Target, a DUF2300 domain-containing protein from Pseudomonas: MDNPVASCEALPAAQDWLQKQRRGWRQRLESEVGYNEVNTFAVCRLAFGNPYVDRERQRIYVRGVLSLQDRLDLTHEYLHLAFDAHPNGQDETYIEGLARHLLLE

Starting nanobody, numbered sequentially along the chain: QVQLQESGGGLVQAGESLRLSCAASGGISSINVMGWFRQAPGKEREFVASIYWSNGASYAMDFVKGRFTISRDNSKNTLYLQMNSLKPEDTAVYYCAATRSIFMSKNSDSYDYWGQGTQVTVSS

Predicted complex (target, then binder):
Amino acid sequence: MDNPVASCEALPAAQDWLQKQRRGWRQRLESEVGYNEVNTFAVCRLAFGNPYVDRERQRIYVRGVLSLQDRLDLTHEYLHLAFDAHPNGQDETYIEGLARHLLLE
Amino acid sequence: QVQLQESGGGLVQAGESLRLSCAASGGISSINVMGWFRQAPGKEREFVASIYWSNGASYAMDFVKGRFTISRDNSKNTLYLQMNSLKPEDTAVYYCAATRSIFMSKNSDSYDYWGQGTQVTVSS
Repeated sequence: MDNPVASCEALPAAQDWLQKQRRGWRQRLESEVGYNEVNTFAVCRLAFGNPYVDRERQRIYVRGVLSLQDRLDLTHEYLHLAFDAHPNGQDETYIEGLARHLLLE
Repeated sequence: QVQLQESGGGLVQAGESLRLSCAASGGISSINVMGWFRQAPGKEREFVASIYWSNGASYAMDFVKGRFTISRDNSKNTLYLQMNSLKPEDTAVYYCAATRSIFMSKNSDSYDYWGQGTQVTVSS
């Protein structure tokens, strides 16, 4: 495993949390244009740096799920995957705004 | 108070075009998204297309994609819907809507301001 392709150390608690939230958000998010619910993804441990997604492998890299910031990060990255077809789906301000709407409102 | 006024509806034959306009006035600086809905007799109000006012990024439903184009002219505070290749199933009252929300919703309940509607009738 010498190539720079990141491996995936699973985060089962974060995976389970996101799957539960995804189902709870379904009705709200389906009302937004361009939402395509992502049912198959892995949540992987991020050792350092900023959270991100690997779209090719459908992996979300985050530090965990315990803090509110961890949950915001996880939600934010999921929304990048699910809103790929939205006109602002790659806009960090829009995606963060939606993530905060889902978790804090 | 934001006010929206549609115009440009009418009776046309299938295959023809119409351009709808929606003039916005009042406190329009707070509007983030504007869009078009339509309501055919006996049906629920249906999202057609919308646009971010600031940057013009837009979305249109698949049932009109390639035939209808949403656009805006910020200098005239006017939203447009260019409707080409009209079909009888496009017959409806078309409504202009606007919201202060950053969210581009298909749900009519999410829009704060509405016009009175303009009738589009497409005969076969």

All structures and binding effects here are model predictions, and experiments might show something different.

## Step 1: Ser105Ala

What does Ser105Ala, which removes a hydroxyl from the binder's CDR3, do to binding?

Result: Predicted affinity is lower, and the starting design remains the parent sequence. Serine hydrogen-bonds to the backbone of target Ser31, whereas alanine only grazes that stretch. Losing the polar contact probably matters, even though binder Tyr52 gains hydrogen bonds to target His86 and Tyr94.

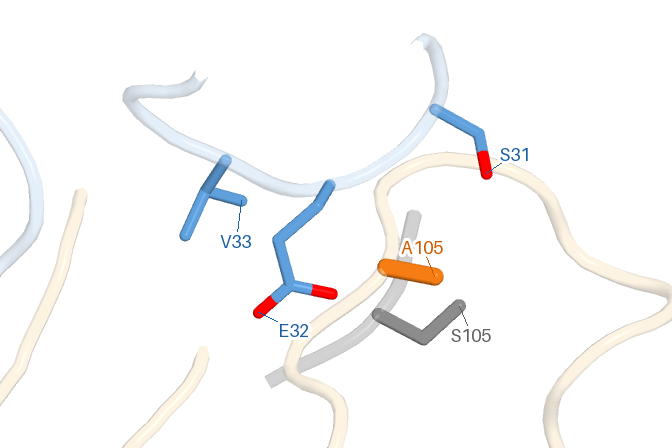
Ser105Ala beside target Ser31, Glu32 and Val33, with the old side chain gray, the new one orange and target residues blue. These views use one predicted model apiece and draw its polar contacts as dashes; only those that persist from model to model count as bonds in the text.

## Step 2: Asn55Asp

How does Asn55Asp, which adds a negative charge to CDR2, fare?

Result: It is predicted to bind far worse and is dropped. Asparagine lightly touches target Asn88, and the variant cannot be placed reliably. Aspartate's charge or its inability to donate a side-chain hydrogen bond may be responsible.

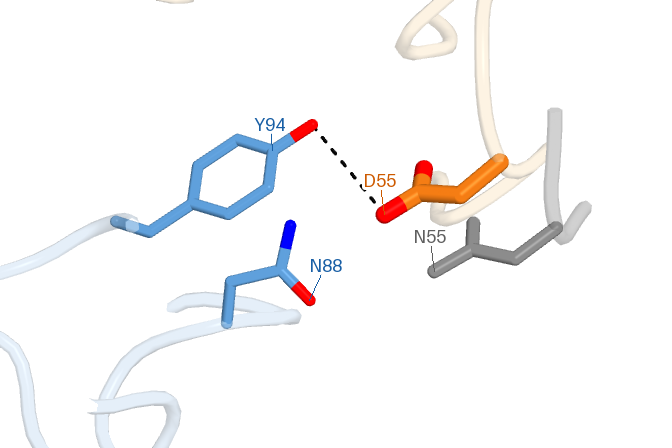
Asn55Asp with target Asn88 and Tyr94.

## Step 3: Met104Leu and Ser105Gly

What happens when CDR3 takes both Met104Leu and Ser105Gly?

Result: Computed binding goes down sharply, so neither is kept. In the parent sequence, the Met104 backbone hydrogen-bonds to target Glu32 and Val33, and the residue rests against Val33 and Pro87. The variant has no dependable pose, and this pair alone cannot separate leucine's branching from glycine's flexibility.

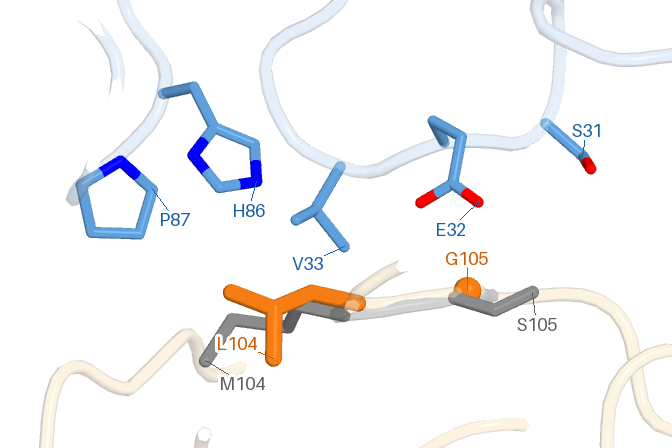
Met104Leu and Ser105Gly with target Ser31, Glu32, Val33, His86 and Pro87.

## Step 4: Met104His and Ser105Leu

How do the same positions respond to Met104His and Ser105Leu?

Result: The pair is predicted to be severely damaging and is discarded. A polar ring replaces flexible methionine, while leucine cannot make serine's hydrogen bond to target Ser31. Either could disturb the loop's fit, but the variant's placement is too uncertain to tell.

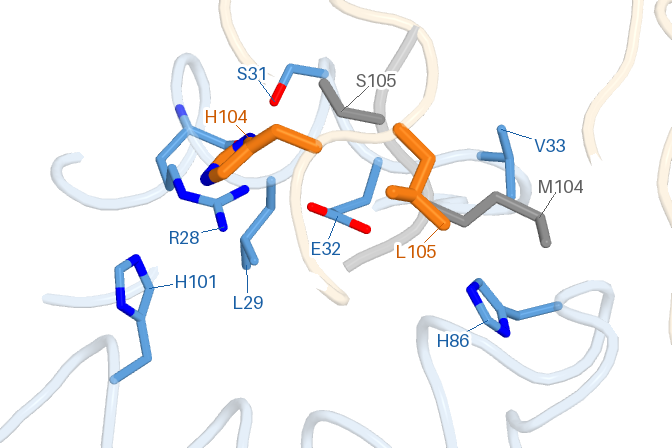
Met104His and Ser105Leu laid onto the parent sequence's pose, with target residues including Ser31, Glu32, Val33 and His86.

## Step 5: Met104Leu

What does Met104Leu do by itself?

Result: Predicted affinity is much lower, and methionine stays. No reliable pose emerges even with binder Ser105 intact. Since leucine is also hydrophobic, the space by target Val33 and Pro87 seems to need methionine's longer, unbranched shape.

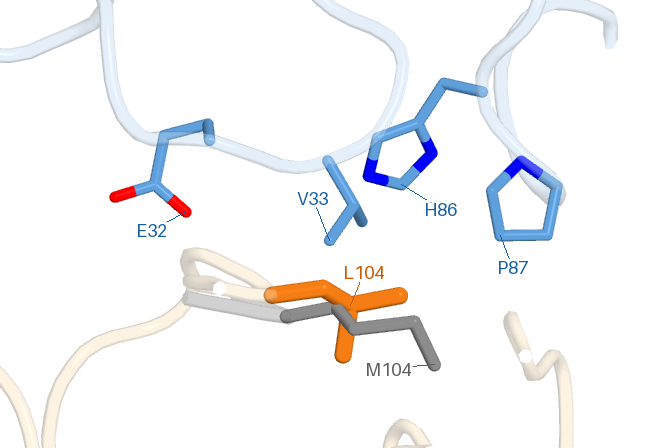
Met104Leu with target Glu32, Val33, His86 and Pro87.

## Step 6: Lys106Arg

Does Lys106Arg, an exchange of positive side chains in CDR3, change binding?

Result: It is predicted to be tolerated but offers no advantage, so lysine stays. Both residues hydrogen-bond to the backbone of target Glu30 and Ser31 and lie against Ser31 and Val33. Arginine adds a side-chain bond to the Ser31 backbone while binder Ser105 loses its own, which may even out.

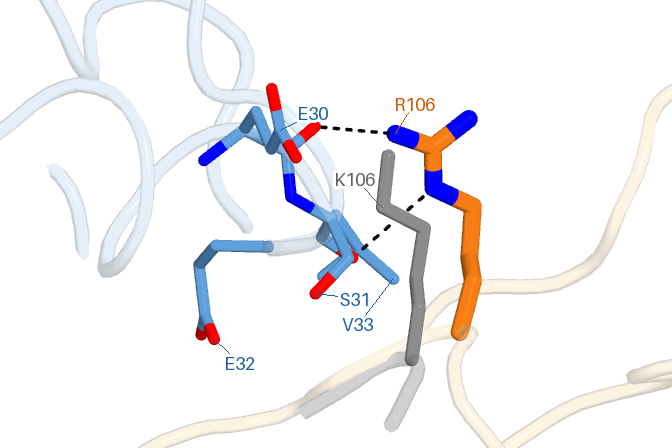
Lys106Arg with target Glu30, Ser31, Glu32 and Val33.

## Step 7: Tyr52Asn and Tyr59Glu

What follows from replacing aromatic residues in CDR2 through Tyr52Asn and Tyr59Glu?

Result: The mutations are predicted to impair binding greatly and are set aside. Binder Tyr52 lies against target His86, Pro87 and Asn88, and binder Tyr59 covers target Val33, Gly34 and Pro87. Smaller polar groups probably cannot replace these broad surfaces, though the variant's pose is uncertain and neither mutation is isolated.

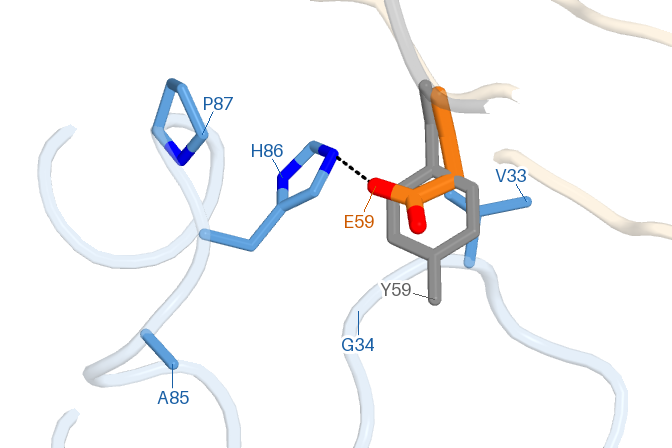
Tyr59Glu with target Val33, Gly34, Ala85, His86 and Pro87.

## Step 8: Tyr52Ser and Phe103Arg

How does Tyr52Ser in CDR2 combine with Phe103Arg in CDR3?

Result: This variant is predicted to bind much worse, leaving the parent sequence unchanged. Binder Phe103 sits against target Glu32, Tyr94, Leu98 and His101. A charge may suit that partly hydrophobic patch poorly, and serine gives up the ring at position 52. Either could explain the loss, and no trustworthy pose settles it.

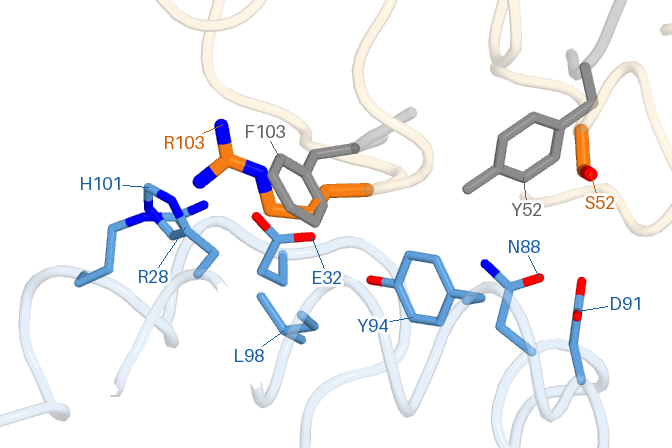
Phe103Arg and Tyr52Ser with target residues including Glu32, Asn88, Tyr94, Leu98 and His101.

## Step 9: Ile102Val

What is the effect of Ile102Val, which trims a carbon from a CDR3 side chain?

Result: Computed binding goes down, so isoleucine is retained. Both residues only brush target Tyr94, and the contacts do not explain the difference.

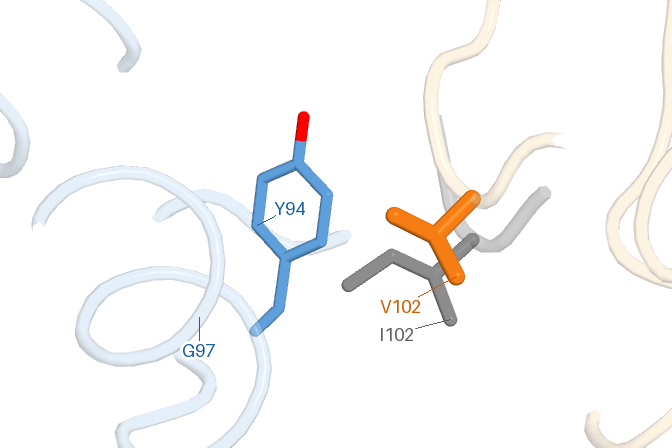
Ile102Val with target Tyr94 and Gly97.

## Step 10: Tyr52Phe and Ser105Asn

What do Tyr52Phe in CDR2 and Ser105Asn in CDR3 do together?

Result: Predicted affinity is about the same, and the parent sequence stands. Phe52 keeps a ring against target His86 and Asn88, exchanging Pro87 for Tyr94. Asn105 hydrogen-bonds to target Glu32 in place of the Ser31 backbone. Elsewhere, binder Asn55 and Ile102 gain hydrogen bonds while Lys106 loses its bond to target Glu30. Keeping position 52 aromatic and 105 polar may be enough.

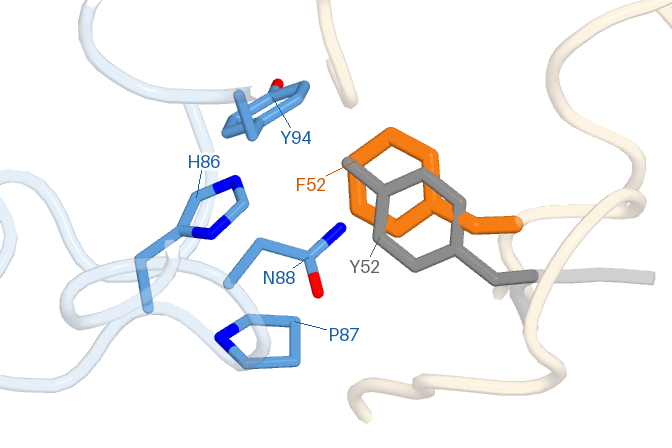
Tyr52Phe with target His86, Pro87, Asn88 and Tyr94.

## Step 11: Asn107Met

How does a longer, nonpolar side chain in CDR3, Asn107Met, fare?

Result: It is predicted to impair binding and is not adopted. Methionine presses against target Ser31, which asparagine hardly reaches, and binder Ala57 gains contact with target Pro87. These added contacts do not explain the loss, though a small polar serine may offer methionine little hydrophobic shelter.

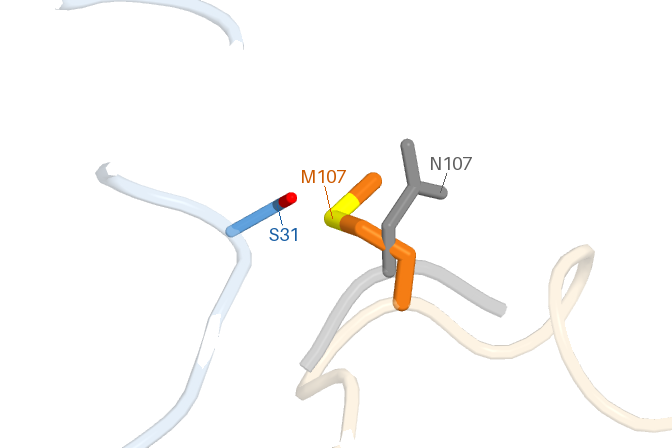
Asn107Met with target Ser31.

## Step 12: Ala57Gly

What happens when Ala57Gly removes a methyl group from CDR2?

Result: Computed binding goes up greatly, and this variant becomes the parent sequence. Alanine and glycine both just skim target Pro87, and binder Tyr59 loses its contact with that proline, so the contacts do not account for the gain. Glycine may let the loop adopt a more favorable backbone shape.

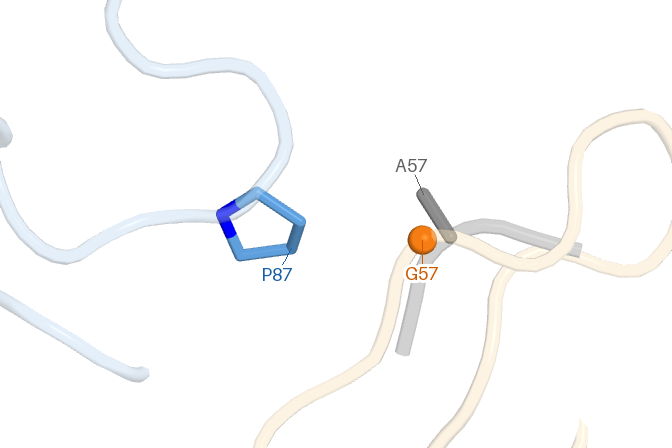
Ala57Gly with target Pro87.

## Step 13: Tyr59Trp

What does a larger ring in CDR2, Tyr59Trp, do?

Result: The variant is predicted to bind worse and is not carried forward. Tryptophan keeps tyrosine's contacts with target Val33 and Gly34 and adds Ala85. Hydrogen bonds form elsewhere, but binder Phe103 leaves target Tyr94, and the Ser105 and Lys106 side chains lose their bonds to the target backbone. These CDR3 losses may outweigh the gains.

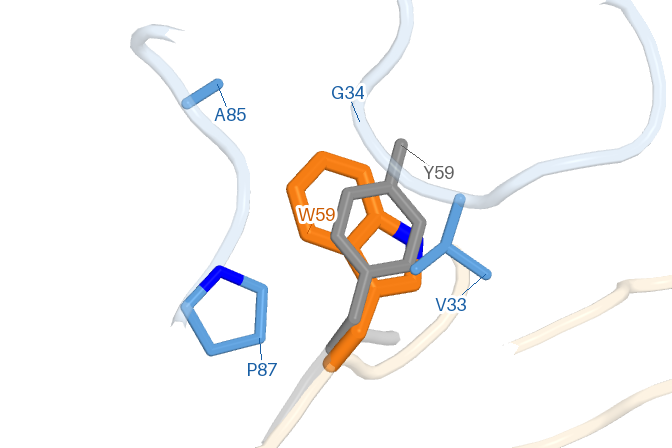
Tyr59Trp with target Val33, Gly34, Ala85 and Pro87.

## Step 14: Tyr59Trp and Phe103Trp

What happens when Tyr59Trp is paired with Phe103Trp in CDR3?

Result: The pair is predicted to improve binding, and both enter the parent sequence. Trp59 again reaches target Ala85. Trp103 keeps phenylalanine's contacts with target Glu32, Leu98 and His101, gives up Tyr94, adds Arg28, Leu29, Phe83 and Leu102, and hydrogen-bonds to His101. Binder Tyr52 shifts from the target's His86 to Asn88 loop onto Tyr94, while binder Asn55 and the Ile102 backbone gain hydrogen bonds to target Asn88 and Tyr94, respectively.

Since Tyr59Trp alone lowers predicted affinity, Phe103Trp appears to drive the gain, alone or in cooperation with it. Its broad indole ring can span these helical surfaces and offers an NH group that phenylalanine lacks.

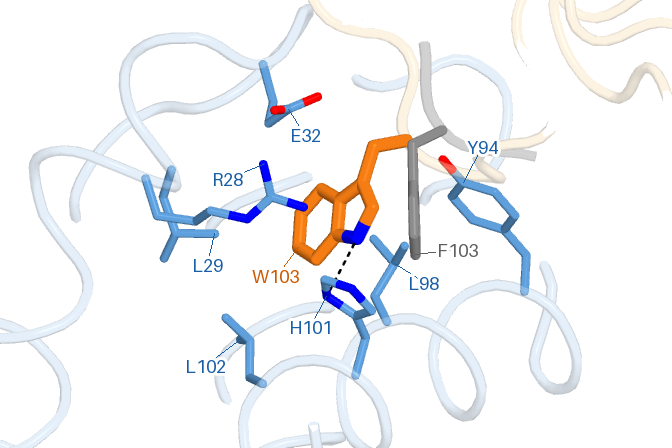
Phe103Trp with target Arg28, Leu29, Glu32, Tyr94, Leu98, His101 and Leu102.

## Step 15: Tyr52Met and Ser58Leu

How does CDR2 respond to Tyr52Met with Ser58Leu?

Result: Predicted affinity is far lower, and both are rejected. Methionine still meets target Tyr94, and leucine, like serine, scarcely reaches target Pro87. The binder's Met104 backbone loses its hydrogen bond to target Glu32, but that hardly explains so large a drop, and neither mutation can be singled out.

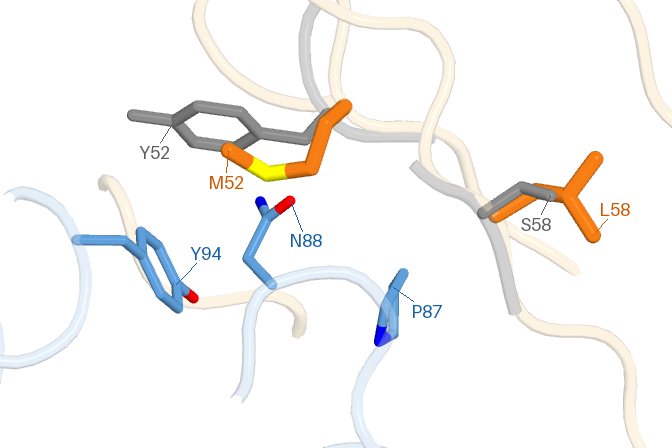
Tyr52Met and Ser58Leu with target Pro87, Asn88 and Tyr94.

## Step 16: Met104Ser

What does a small polar residue in CDR3, Met104Ser, do?

Result: It is predicted to be highly damaging, so methionine remains. Serine preserves the backbone pairing with target Val33 but loses the hydrogen bond to Glu32 and the packing against Val33, His86 and Pro87. Binder Tyr52 regains target His86 and Asn88, apparently without compensating. As with leucine, methionine's reach seems hard to replace.

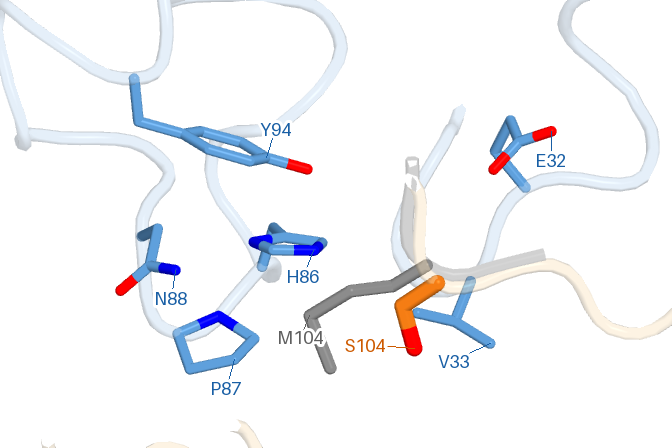
Met104Ser with target residues including Glu32, Val33, His86 and Pro87.

## Step 17: Ser50Thr

What is the effect of Ser50Thr, which adds a methyl group in CDR2?

Result: It is predicted to be advantageous and joins the parent sequence. Threonine sits against target Val33, which serine only grazes, and the extra methyl plausibly suits that nonpolar side chain. Binder Lys106 also regains its hydrogen bond to the target Glu30 backbone. Some contacts go, including binder Met104 with target Val33 and binder Trp103 with target Phe83.

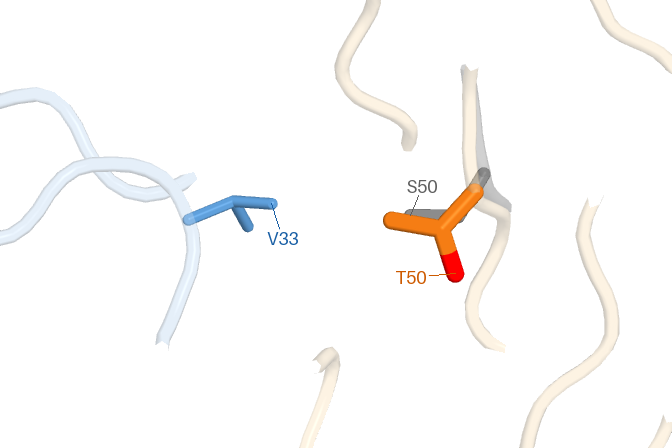
Ser50Thr with target Val33.

## Step 18: Trp103Phe

What happens when Trp103Phe restores the original CDR3 residue in this background?

Result: Computed binding goes down steeply, and tryptophan is kept. Phenylalanine still touches target Glu32, Leu98 and His101, but loses Arg28, Leu29, Leu102 and the hydrogen bond to His101. This single mutation supports the inference that the indole's size and NH group matter here.

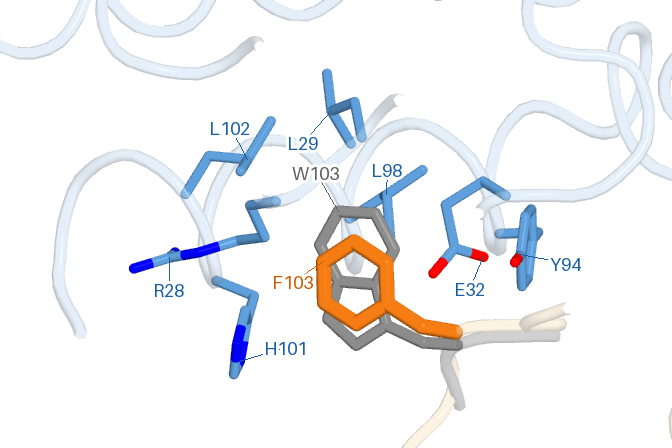
Trp103Phe with target Arg28, Leu29, Glu32, Tyr94, Leu98, His101 and Leu102.

## What the predictions favor

The best design carries Ser50Thr, Ala57Gly, Tyr59Trp and Phe103Trp. It is predicted to bind far better than the starting nanobody, with a confidently modelled interface.

Final sequence: QVQLQESGGGLVQAGESLRLSCAASGGISSINVMGWFRQAPGKEREFVATIYWSNGGSWAMDFVKGRFTISRDNSKNTLYLQMNSLKPEDTAVYYCAATRSIWMSKNSDSYDYWGQGTQVTVSS

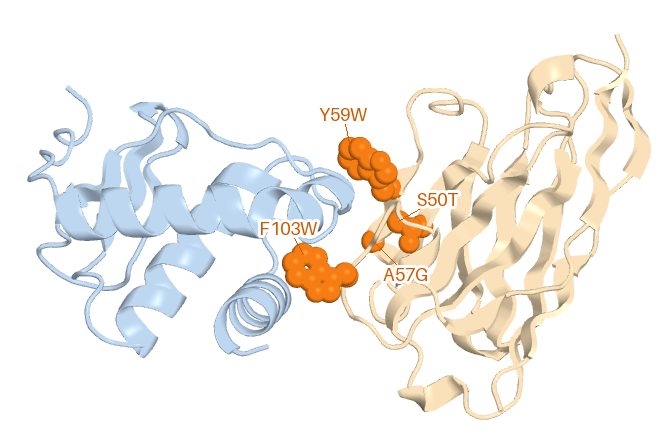
The whole final complex, with the target pale blue, the binder pale orange and side chains that differ from the start shown as orange spheres.

The predictions favor a binder anchored through CDR3. Position 103 prefers tryptophan, which covers target Leu29, Leu98 and Leu102 and hydrogen-bonds to His101. Beside it, Ile102 lies along the target helix from Tyr94 to His101. Position 104 prefers methionine, reaching target His86 and Pro87 while its backbone bonds to Glu32 and Val33. A small polar residue suits 105, and either lysine or arginine at 106 can engage the backbone of target Glu30 and Ser31.

In CDR2, the predictions favor glycine at 57, possibly for backbone freedom, and threonine at 50, which joins framework Phe47 and Trp59 around target Val33. They also favor asparagine at 55, facing target Asn88, and appear to favor aromatic rings at 52 and 59. Tryptophan at 59 has no demonstrated advantage of its own, since it is accepted only together with Trp103.

The single mutations to avoid in the binder are leucine or serine at 104, aspartate at 55 and a return to phenylalanine at 103, followed by valine at 102, alanine at 105 and methionine at 107. Every pair that removes the ring at 52 is also predicted to bind far worse, although none isolates that position.